Biochemist: This site asks a binder to cover greasy helical side chains while accommodating the acids and bases around them. The target is an ArnR1-like winged helix-turn-helix domain-containing protein from Nitrosotenuis, and the binder is an antibody Fv.

The target sequence is: MKIENKRQKSRTAARRIDTEVVKRIITILHDDGNEKKTKISLKAHLSYDKCLSYLEWLELMGLIRKENDDQDSELINLTEKGNELYLKYSEDRNSITIEDS

The starting design is: VH: QVQLVQSGAEVKKPGASVKVSCKASGYIGRHSYIHWVRQAPGQRLEWMGWIKPNSGETRYSQKFQDRVTITRDTSTTTAYMELSSLRSEDTAVYYCALQDFIDIFPVIGIWGQGTMVTVSS VL: DIVMTQSPDSLAVSLGERATINCKSSQSLLDSDGAPINLAWYQQKPGQPPNLLIYWLTILNSGVPDRFSGSGSGTDFTLTISSLQAEDVAVYYCHQSLKSPDTFGGGTKVEIK

Folding the sequences together gives this model.
């Protein structure tokens, strides 16, 4: 019985980011301010491991940072660029078309 | 989905100017950019500048800033790139490209078909 | 200006084999000052404009097959085609928009061996 090695040997899997998950996390952080990882996981309806994976990607992209509160708990916050990106995107969702059809 | 349609091919003499148009059909975002990128035969893509259609704000490559002017007409959703004092090495395909959001991510995702500009004596 | 250097200039790969294209930036694209990384990969076939494959380092554009992937960090970035198909014959360009001016790599031509 051979099973497992085919996937490890055959290729590098494409990294696919679910952009709806990214939007949910960024919206939570924009609306609620800095939050603990467990709270983000709950609010975004993600398993904790999936949430951590997305937070790692967001940190790599420079959209979030980790901070400690007064009790040395790790909090996640949007960077200035992360917040700016969200605000510009939100404004565009209400933009009028430049071309008049 | 937005389409970018550019003006037709041009043949110019050295020293002349060329003005290429780029019309957007469909919605473009308030924070979008129209980029101008050229490609000489067999060469790399070369960024020339951008315009923000909503504000008219522009930015130019240092290489081209003395010779390029990028403008727009908001009533027709059209951007223009004018290159002056043409030389034979300006022979290239000139592209316009739209930077807008895909979901929350700004990116250049839509390109015009390109405009061939040939500069010959 | 951030210089984007691609290697190799040309690459011949047998059908079904892996193609690996590298792009190196002259400055780190990891911005500790909070600027987001927007590295993109474009495919260009003869007589056509560039076509977006990957944006923001790792996100596949809609309609792009799963055999394409992007990775990297800092100054070193990679586009991988896990199993080359005939329709993948093209020139591939990386692009950064972290710092103005936007800059493109010199291109990598991919051919079938």
């Amino acid at each position: 019985m051979k099973i497992e090695n085919k996937r490890q040997k055959s290729r590098t899997a494409a990294r696919r980011i679910d952009t709806e998950v990214v939007k949910r996390i960024i919206t939570i952080l924009h609306d609620d301010g800095n939050e603990k990882k467990t709270k983000i996981s709950l609010k975004a309806h993600l398993s904790y491991d999936k949430c951590l994976s997305y937070l790692e990607w967001l940190e790599l992209m420079g959209l979030i940072r980790k901070e400690n509160d007064d009790q040395d708990s790790e909090l996640i916050n949007l960077t200035e660029k992360g917040n700016e990106l969200y605000l510009k995107y939100s404004e565009d969702r209400n933009s009028i078309t430049i071309e008049d059809s | 989905q937005v389409q970018l349609v550019q003006s037709g091919a041009e043949v110019k003499k050295p020293g002349a100017s060329v003005k290429v148009s780029c019309k957007a059909s469909g919605y473009i975002g308030r924070h979008s950019y129209i980029h101008w990128v050229r490609q000489a035969p067999g060469q790399r893509l070369e960024w020339m500048g951008w315009i923000k259609p909503n504000s008219g704000e522009t930015r130019y490559s240092q290489k081209f800033q003395d010779r390029v002017t990028i403008t727009r007409d908001t009533s027709t959703t059209t951007a223009y790139m004018e290159l002056s004092s043409l030389r034979s090495e300006d022979t290239a395909v000139y592209y316009c490209a739209l930077q807008d959001f895909i979901d929350i991510f700004p990116v250049i995702g839509i390109w015009g078909q390109g405009t061939m500009v040939t500069v010959s004596s | 200006d951030i210089v984007m250097t691609q290697s190799p200039d040309s690459l011949a790969v047998s059908l079904g084999e892996r193609a690996t294209i590298n792009c190196k930036s002259s400055q780190s694209l990891l911005d500790s000052d909070g600027a987001p990384i927007n590295l993109a990969w474009y495919q260009q076939k003869p007589g056509q404009p560039p076509n977006l494959l990957i944006y923001w380092l790792t996100i596949l554009n809609s309609g792009v097959p799963d055999r394409f992937s992007g990775s990297g960090s800092g100054t070193d970035f990679t586009l991988t085609i896990s199993s080359l198909q005939a329709e993948d014959v093209a020139v591939y360009y990386c692009h950064q928009s972290l710092k103005s001016p936007d800059t493109f790599g010199g291109g990598t031509k991919v051919e079938i061996k």

Structural biologist: Every structure and binding outcome here is computed, and none is measured. Numbering runs sequentially along each chain. Antibody residues carry VH or VL, and the rest are the target's.

Biochemist: What do VH Y27F and VL I59L do? The CDR-H1 tyrosine hydrogen-bonds to S95 and the D92 backbone, and the CDR-L2 isoleucine rests against I17, T19 and W57.

Structural biologist: Predicted binding hardly changes, so the start remains the incumbent, our best design so far. The phenylalanine loses those bonds and touches T97, while leucine keeps the isoleucine's partners, probably because it is similarly hydrophobic.

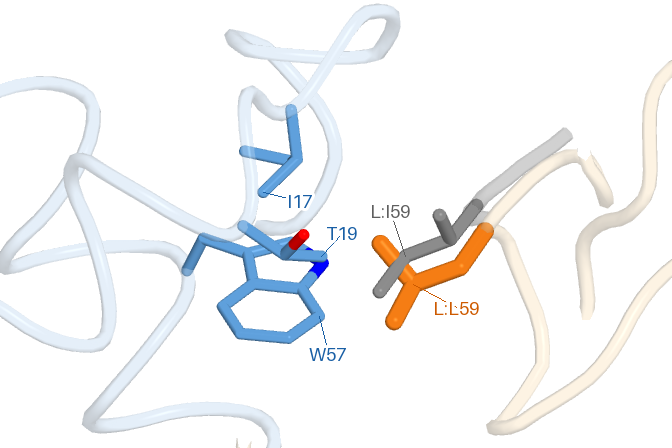
VL I59L beside I17, T19 and W57, with the old side chain gray, the new one orange and target residues blue. Here and below, any dashes link polar atoms that lie close in one sampled model; some don't hold up in repeat predictions, and the text doesn't count them.

Biochemist: Take VH D103G with VL L98Y. The CDR-H3 aspartate hydrogen-bonds to T19 and forms a salt bridge with K23, close to E20. The CDR-L3 leucine has no lasting contact.

Structural biologist: The pair is expected to help and is carried forward. Glycine only grazes the target and the tyrosine stays clear, but VH F105 now reaches L63 and L85. Removing an acid near E20 may let the loop settle, though neither mutation is isolated.

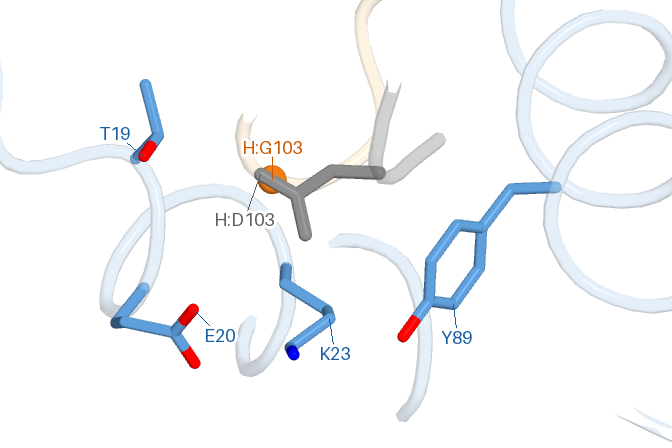
VH D103G with T19, E20, K23 and Y89.

Biochemist: And VH P106L, where the CDR-H3 proline lies against L85?

Structural biologist: That is predicted to bind worse. Leucine loses the contact, and VH H31 leaves E91. The proline ring may hold the loop in a useful shape.

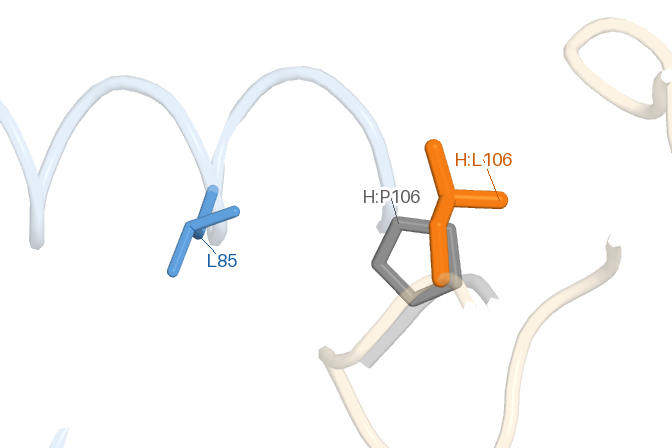
VH P106L with L85.

Biochemist: How about VH D100G and VL P36V? The aspartate sits near the like charge of D92, and the CDR-L1 proline touches M61.

Structural biologist: They make no real predicted difference, so the incumbent stays. Glycine makes no steady contact, valine just brushes R11 and M61, and VH Y27 gains a hydrogen bond to the D92 backbone.

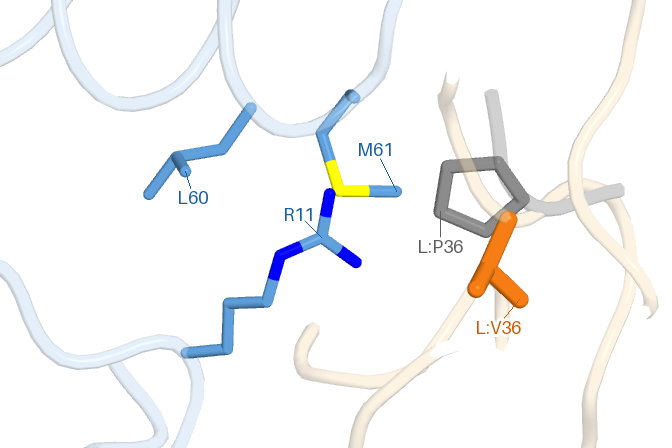
VL P36V with R11, L60 and M61.

Biochemist: Consider VH G29T with VH F105W. The glycine skims D92, while the phenylalanine nestles among T19, V22, W57, L63 and L85.

Structural biologist: This is expected to hurt badly, and the complex cannot be modelled reliably. Tryptophan may be too large for that hydrophobic patch, but the threonine could also be responsible.

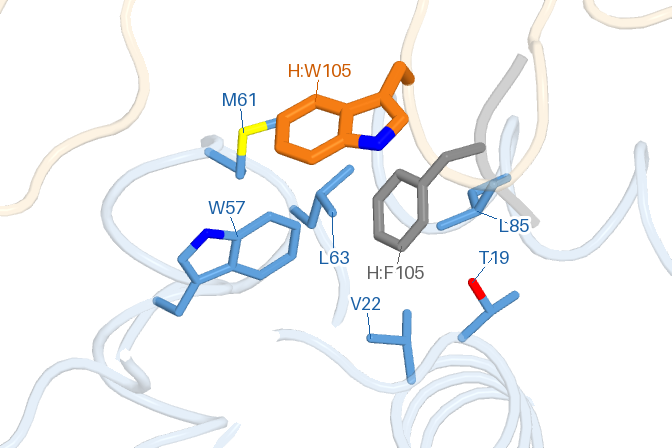
VH F105W with T19, V22, W57, M61, L63 and L85.

Biochemist: What of VH F101L and VL N61G? The phenylalanine lies along K88, Y89 and D92, and the asparagine grazes R16.

Structural biologist: The variant is predicted to bind worse. Leucine keeps Y89 and D92 but loses K88, and glycine still grazes R16. A flat ring may suit this surface, or glycine may loosen CDR-L2.

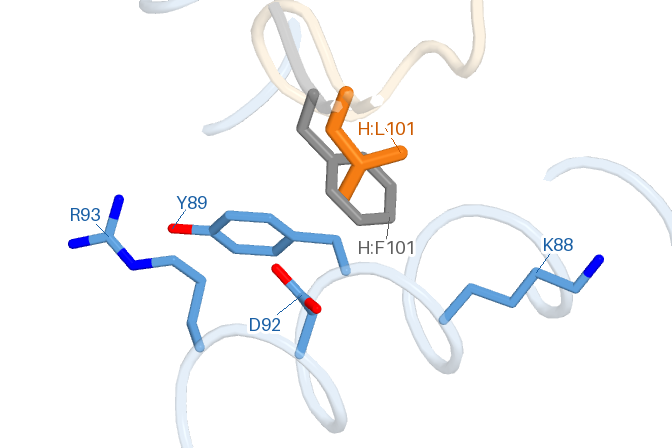
VH F101L with K88, Y89, D92 and R93.

Biochemist: Suppose VL P36V comes alone, again replacing the proline against M61.

Structural biologist: It is expected to help, giving a new incumbent. Valine keeps that contact and adds a backbone-to-backbone hydrogen bond with M61, plausibly because it has the amide hydrogen that proline lacks. VH D100G may have masked the benefit earlier.

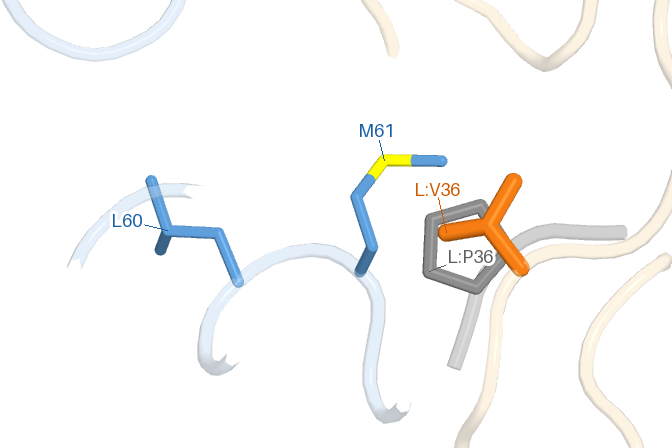
VL P36V with L60 and M61.

Biochemist: What does VH F101H do to the ring beside K88, Y89 and D92?

Structural biologist: Predicted binding stays level, and phenylalanine is retained. Histidine touches only Y89, which suggests the other contacts are dispensable.

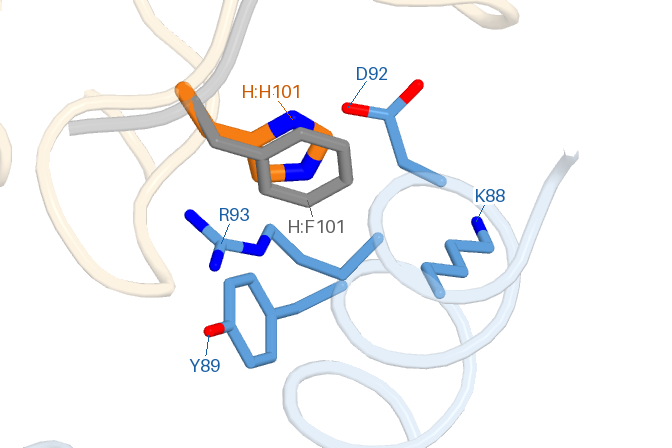
VH F101H with K88, Y89, D92 and R93.

Biochemist: Now pair VH Y27V with VH F105W. The tyrosine only brushes D92 and R93, and the phenylalanine occupies its patch around V22 and W57.

Structural biologist: They are predicted to bind far worse. Valine touches E99, tryptophan loses L85, and the binder shifts, with VH I104 leaving I26. Both trials containing this tryptophan fare badly, implicating its bulk without isolating it.

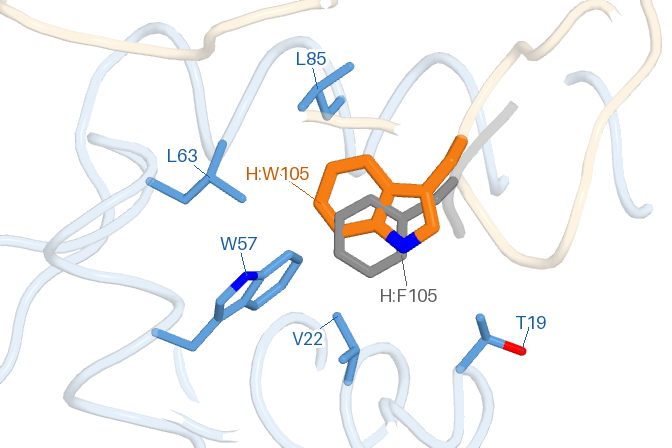
VH F105W with T19, V22, W57, L63 and L85.

Biochemist: And VH F105T with VL T58V? The phenylalanine covers that same patch, and the CDR-L2 threonine hydrogen-bonds to W57.

Structural biologist: The expected harm is large. The new threonine has no stable contact, valine cannot make the side-chain hydrogen bond, and the binder moves. VL D31 gains a salt bridge to K81, but VH H31 loses D92. Either the uncovered patch or the lost hydroxyl could be to blame.

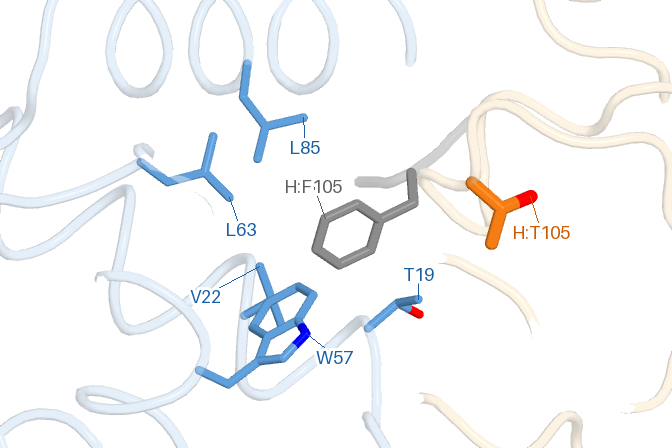
VH F105T with T19, V22, W57, L63 and L85.

Biochemist: What about VH N54K and VH G103E? The CDR-H2 asparagine touches I98, and the glycine lightly meets T19 and Y89.

Structural biologist: Together they are predicted to bind much worse. No dependable arrangement emerges, so there are no contacts to explain it.

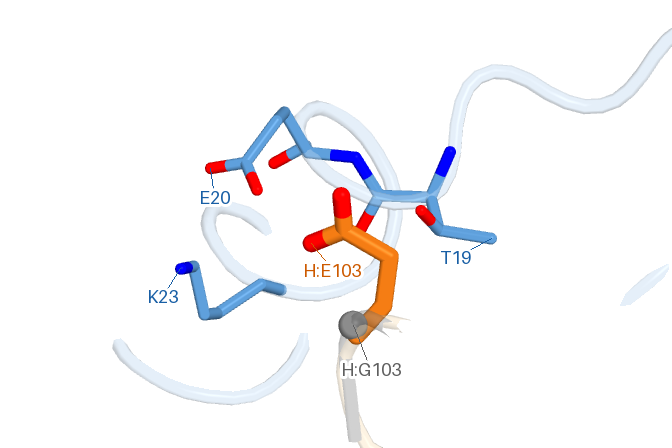
VH G103E laid onto the earlier design's pose, with T19, E20 and K23.

Biochemist: Then take VH G103E by itself, at that glycine near T19 and Y89.

Structural biologist: Even alone, it is expected to hurt severely. Glutamate touches T19 and forms a salt bridge with K23, but approaches E20, and VL V36 loses its hydrogen bond to M61. Repulsion and added bulk probably outweigh the ion pair.

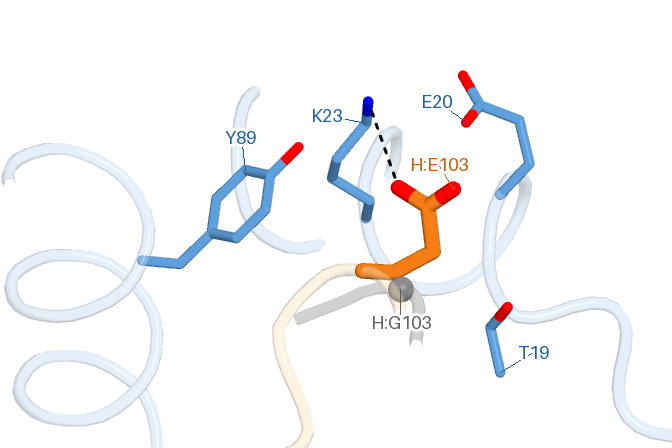
VH G103E with T19, E20, K23 and Y89.

Biochemist: How do VH F101W and VH I104L fare? The phenylalanine meets K88, Y89 and D92, and the isoleucine meets K23, I26, L85 and Y89.

Structural biologist: The prediction is about even, and neither is kept. Tryptophan adds a hydrogen bond to D92, leucine loses L85, and the binder shifts. Gain and loss may cancel.

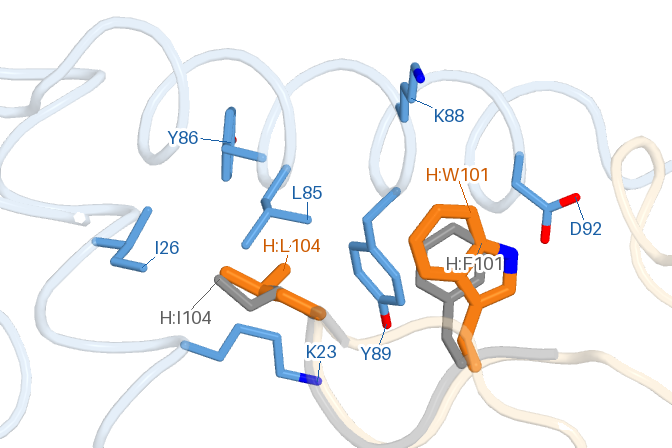
VH I104L and VH F101W with K23, I26, L85, K88, Y89 and D92.

Biochemist: And VL I59Q, where isoleucine leans on I17 and W57?

Structural biologist: Glutamine is predicted to bind far worse, with no trustworthy placement of the binder. Since leucine was tolerated, these neighbors probably need a nonpolar partner.

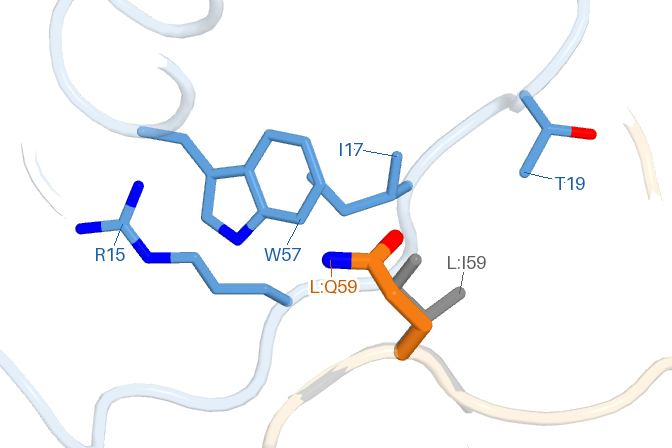
VL I59Q laid onto the earlier design's pose, with R15, I17, T19 and W57.

Biochemist: Combine VH F101H with VL I37T. The phenylalanine still contacts K88, Y89 and D92, and the CDR-L1 isoleucine skims K81.

Structural biologist: This pair is predicted to bind better and becomes the incumbent. Histidine meets Y89 and D92, threonine makes no lasting contact, and VL L60 gains a backbone hydrogen bond with R15. Histidine alone was neutral, which points to the threonine or the combination, though the contacts don't show how.

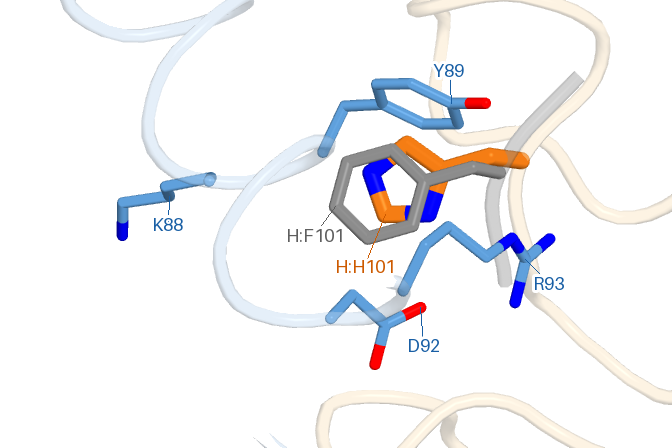
VH F101H with K88, Y89, D92 and R93.

Biochemist: What about VL V36P with VL D102Y? The valine touches and hydrogen-bonds to M61, while the CDR-L3 aspartate has no steady partner.

Structural biologist: Expected binding is much the same, so the incumbent stands. Proline still touches M61 but trades that bond for one from its backbone to K81, and tyrosine stays clear. The M61 bond therefore seems replaceable in this setting.

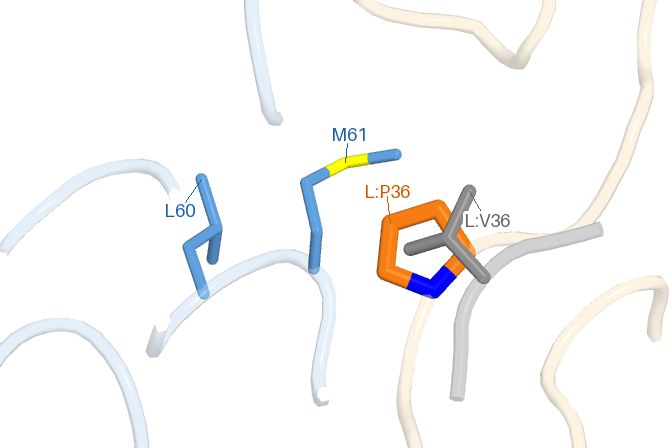
VL V36P with L60 and M61.

Biochemist: And VH G103P with VL D31G? The glycine grazes T19 and Y89, and the aspartate grazes K81.

Structural biologist: They are expected to hurt. Proline presses against T19, K23 and Y89, the new glycine has no steady contact, and VH H101 loses Y89 while VL I59 loses I17. The loop may need room or flexibility here, although the VL mutation could contribute.

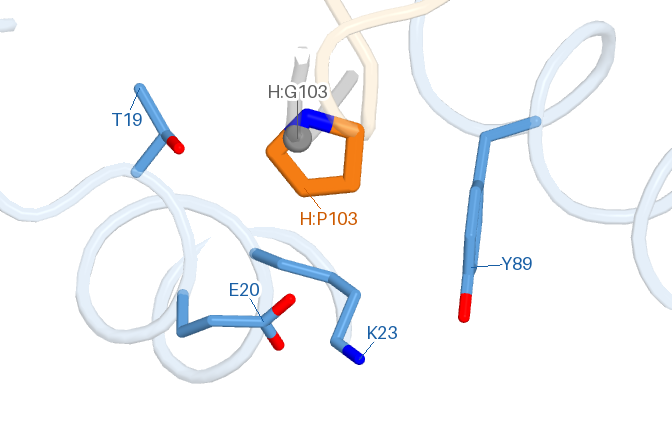
VH G103P with T19, E20, K23 and Y89.

Biochemist: Which design comes out on top?

Structural biologist: The one carrying VH F101H and VH D103G, with VL P36V, VL I37T and VL L98Y. It is predicted to bind far better than the start, with a confidently modelled interface.

Its sequence is: VH: QVQLVQSGAEVKKPGASVKVSCKASGYIGRHSYIHWVRQAPGQRLEWMGWIKPNSGETRYSQKFQDRVTITRDTSTTTAYMELSSLRSEDTAVYYCALQDHIGIFPVIGIWGQGTMVTVSS VL: DIVMTQSPDSLAVSLGERATINCKSSQSLLDSDGAVTNLAWYQQKPGQPPNLLIYWLTILNSGVPDRFSGSGSGTDFTLTISSLQAEDVAVYYCHQSYKSPDTFGGGTKVEIK

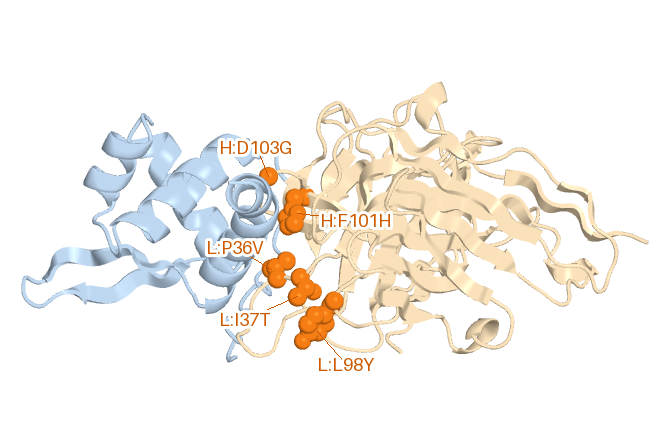
The whole final complex, with the target pale blue, the binder pale orange and side chains that differ from the start as orange spheres.

Biochemist: So what does this target want from a binder?

Structural biologist: The predictions favor a hydrophobic center: phenylalanine at VH 105 against V22, W57, L63 and L85, and aliphatic side chains at VH 104 by Y89 and VL 59 by I17 and W57. They favor glycine at VH 103 and proline at VH 106, while VH 101 accepts several aromatic rings.

Around that center, the modelled interface uses VL V36 against M61, the VL T58 hydroxyl at W57, and CDR-H1 hydrogen bonds to D92. CDR-L2 and the nearby VL framework hold the loop from R11 to R16, largely through backbone bonds, with VL D66 pairing with R16.

The predictions argue against glutamate at VH 103, despite its salt bridge, and against glutamine at VL 59. Resizing VH F105 also looks risky, though that evidence comes only from paired mutations.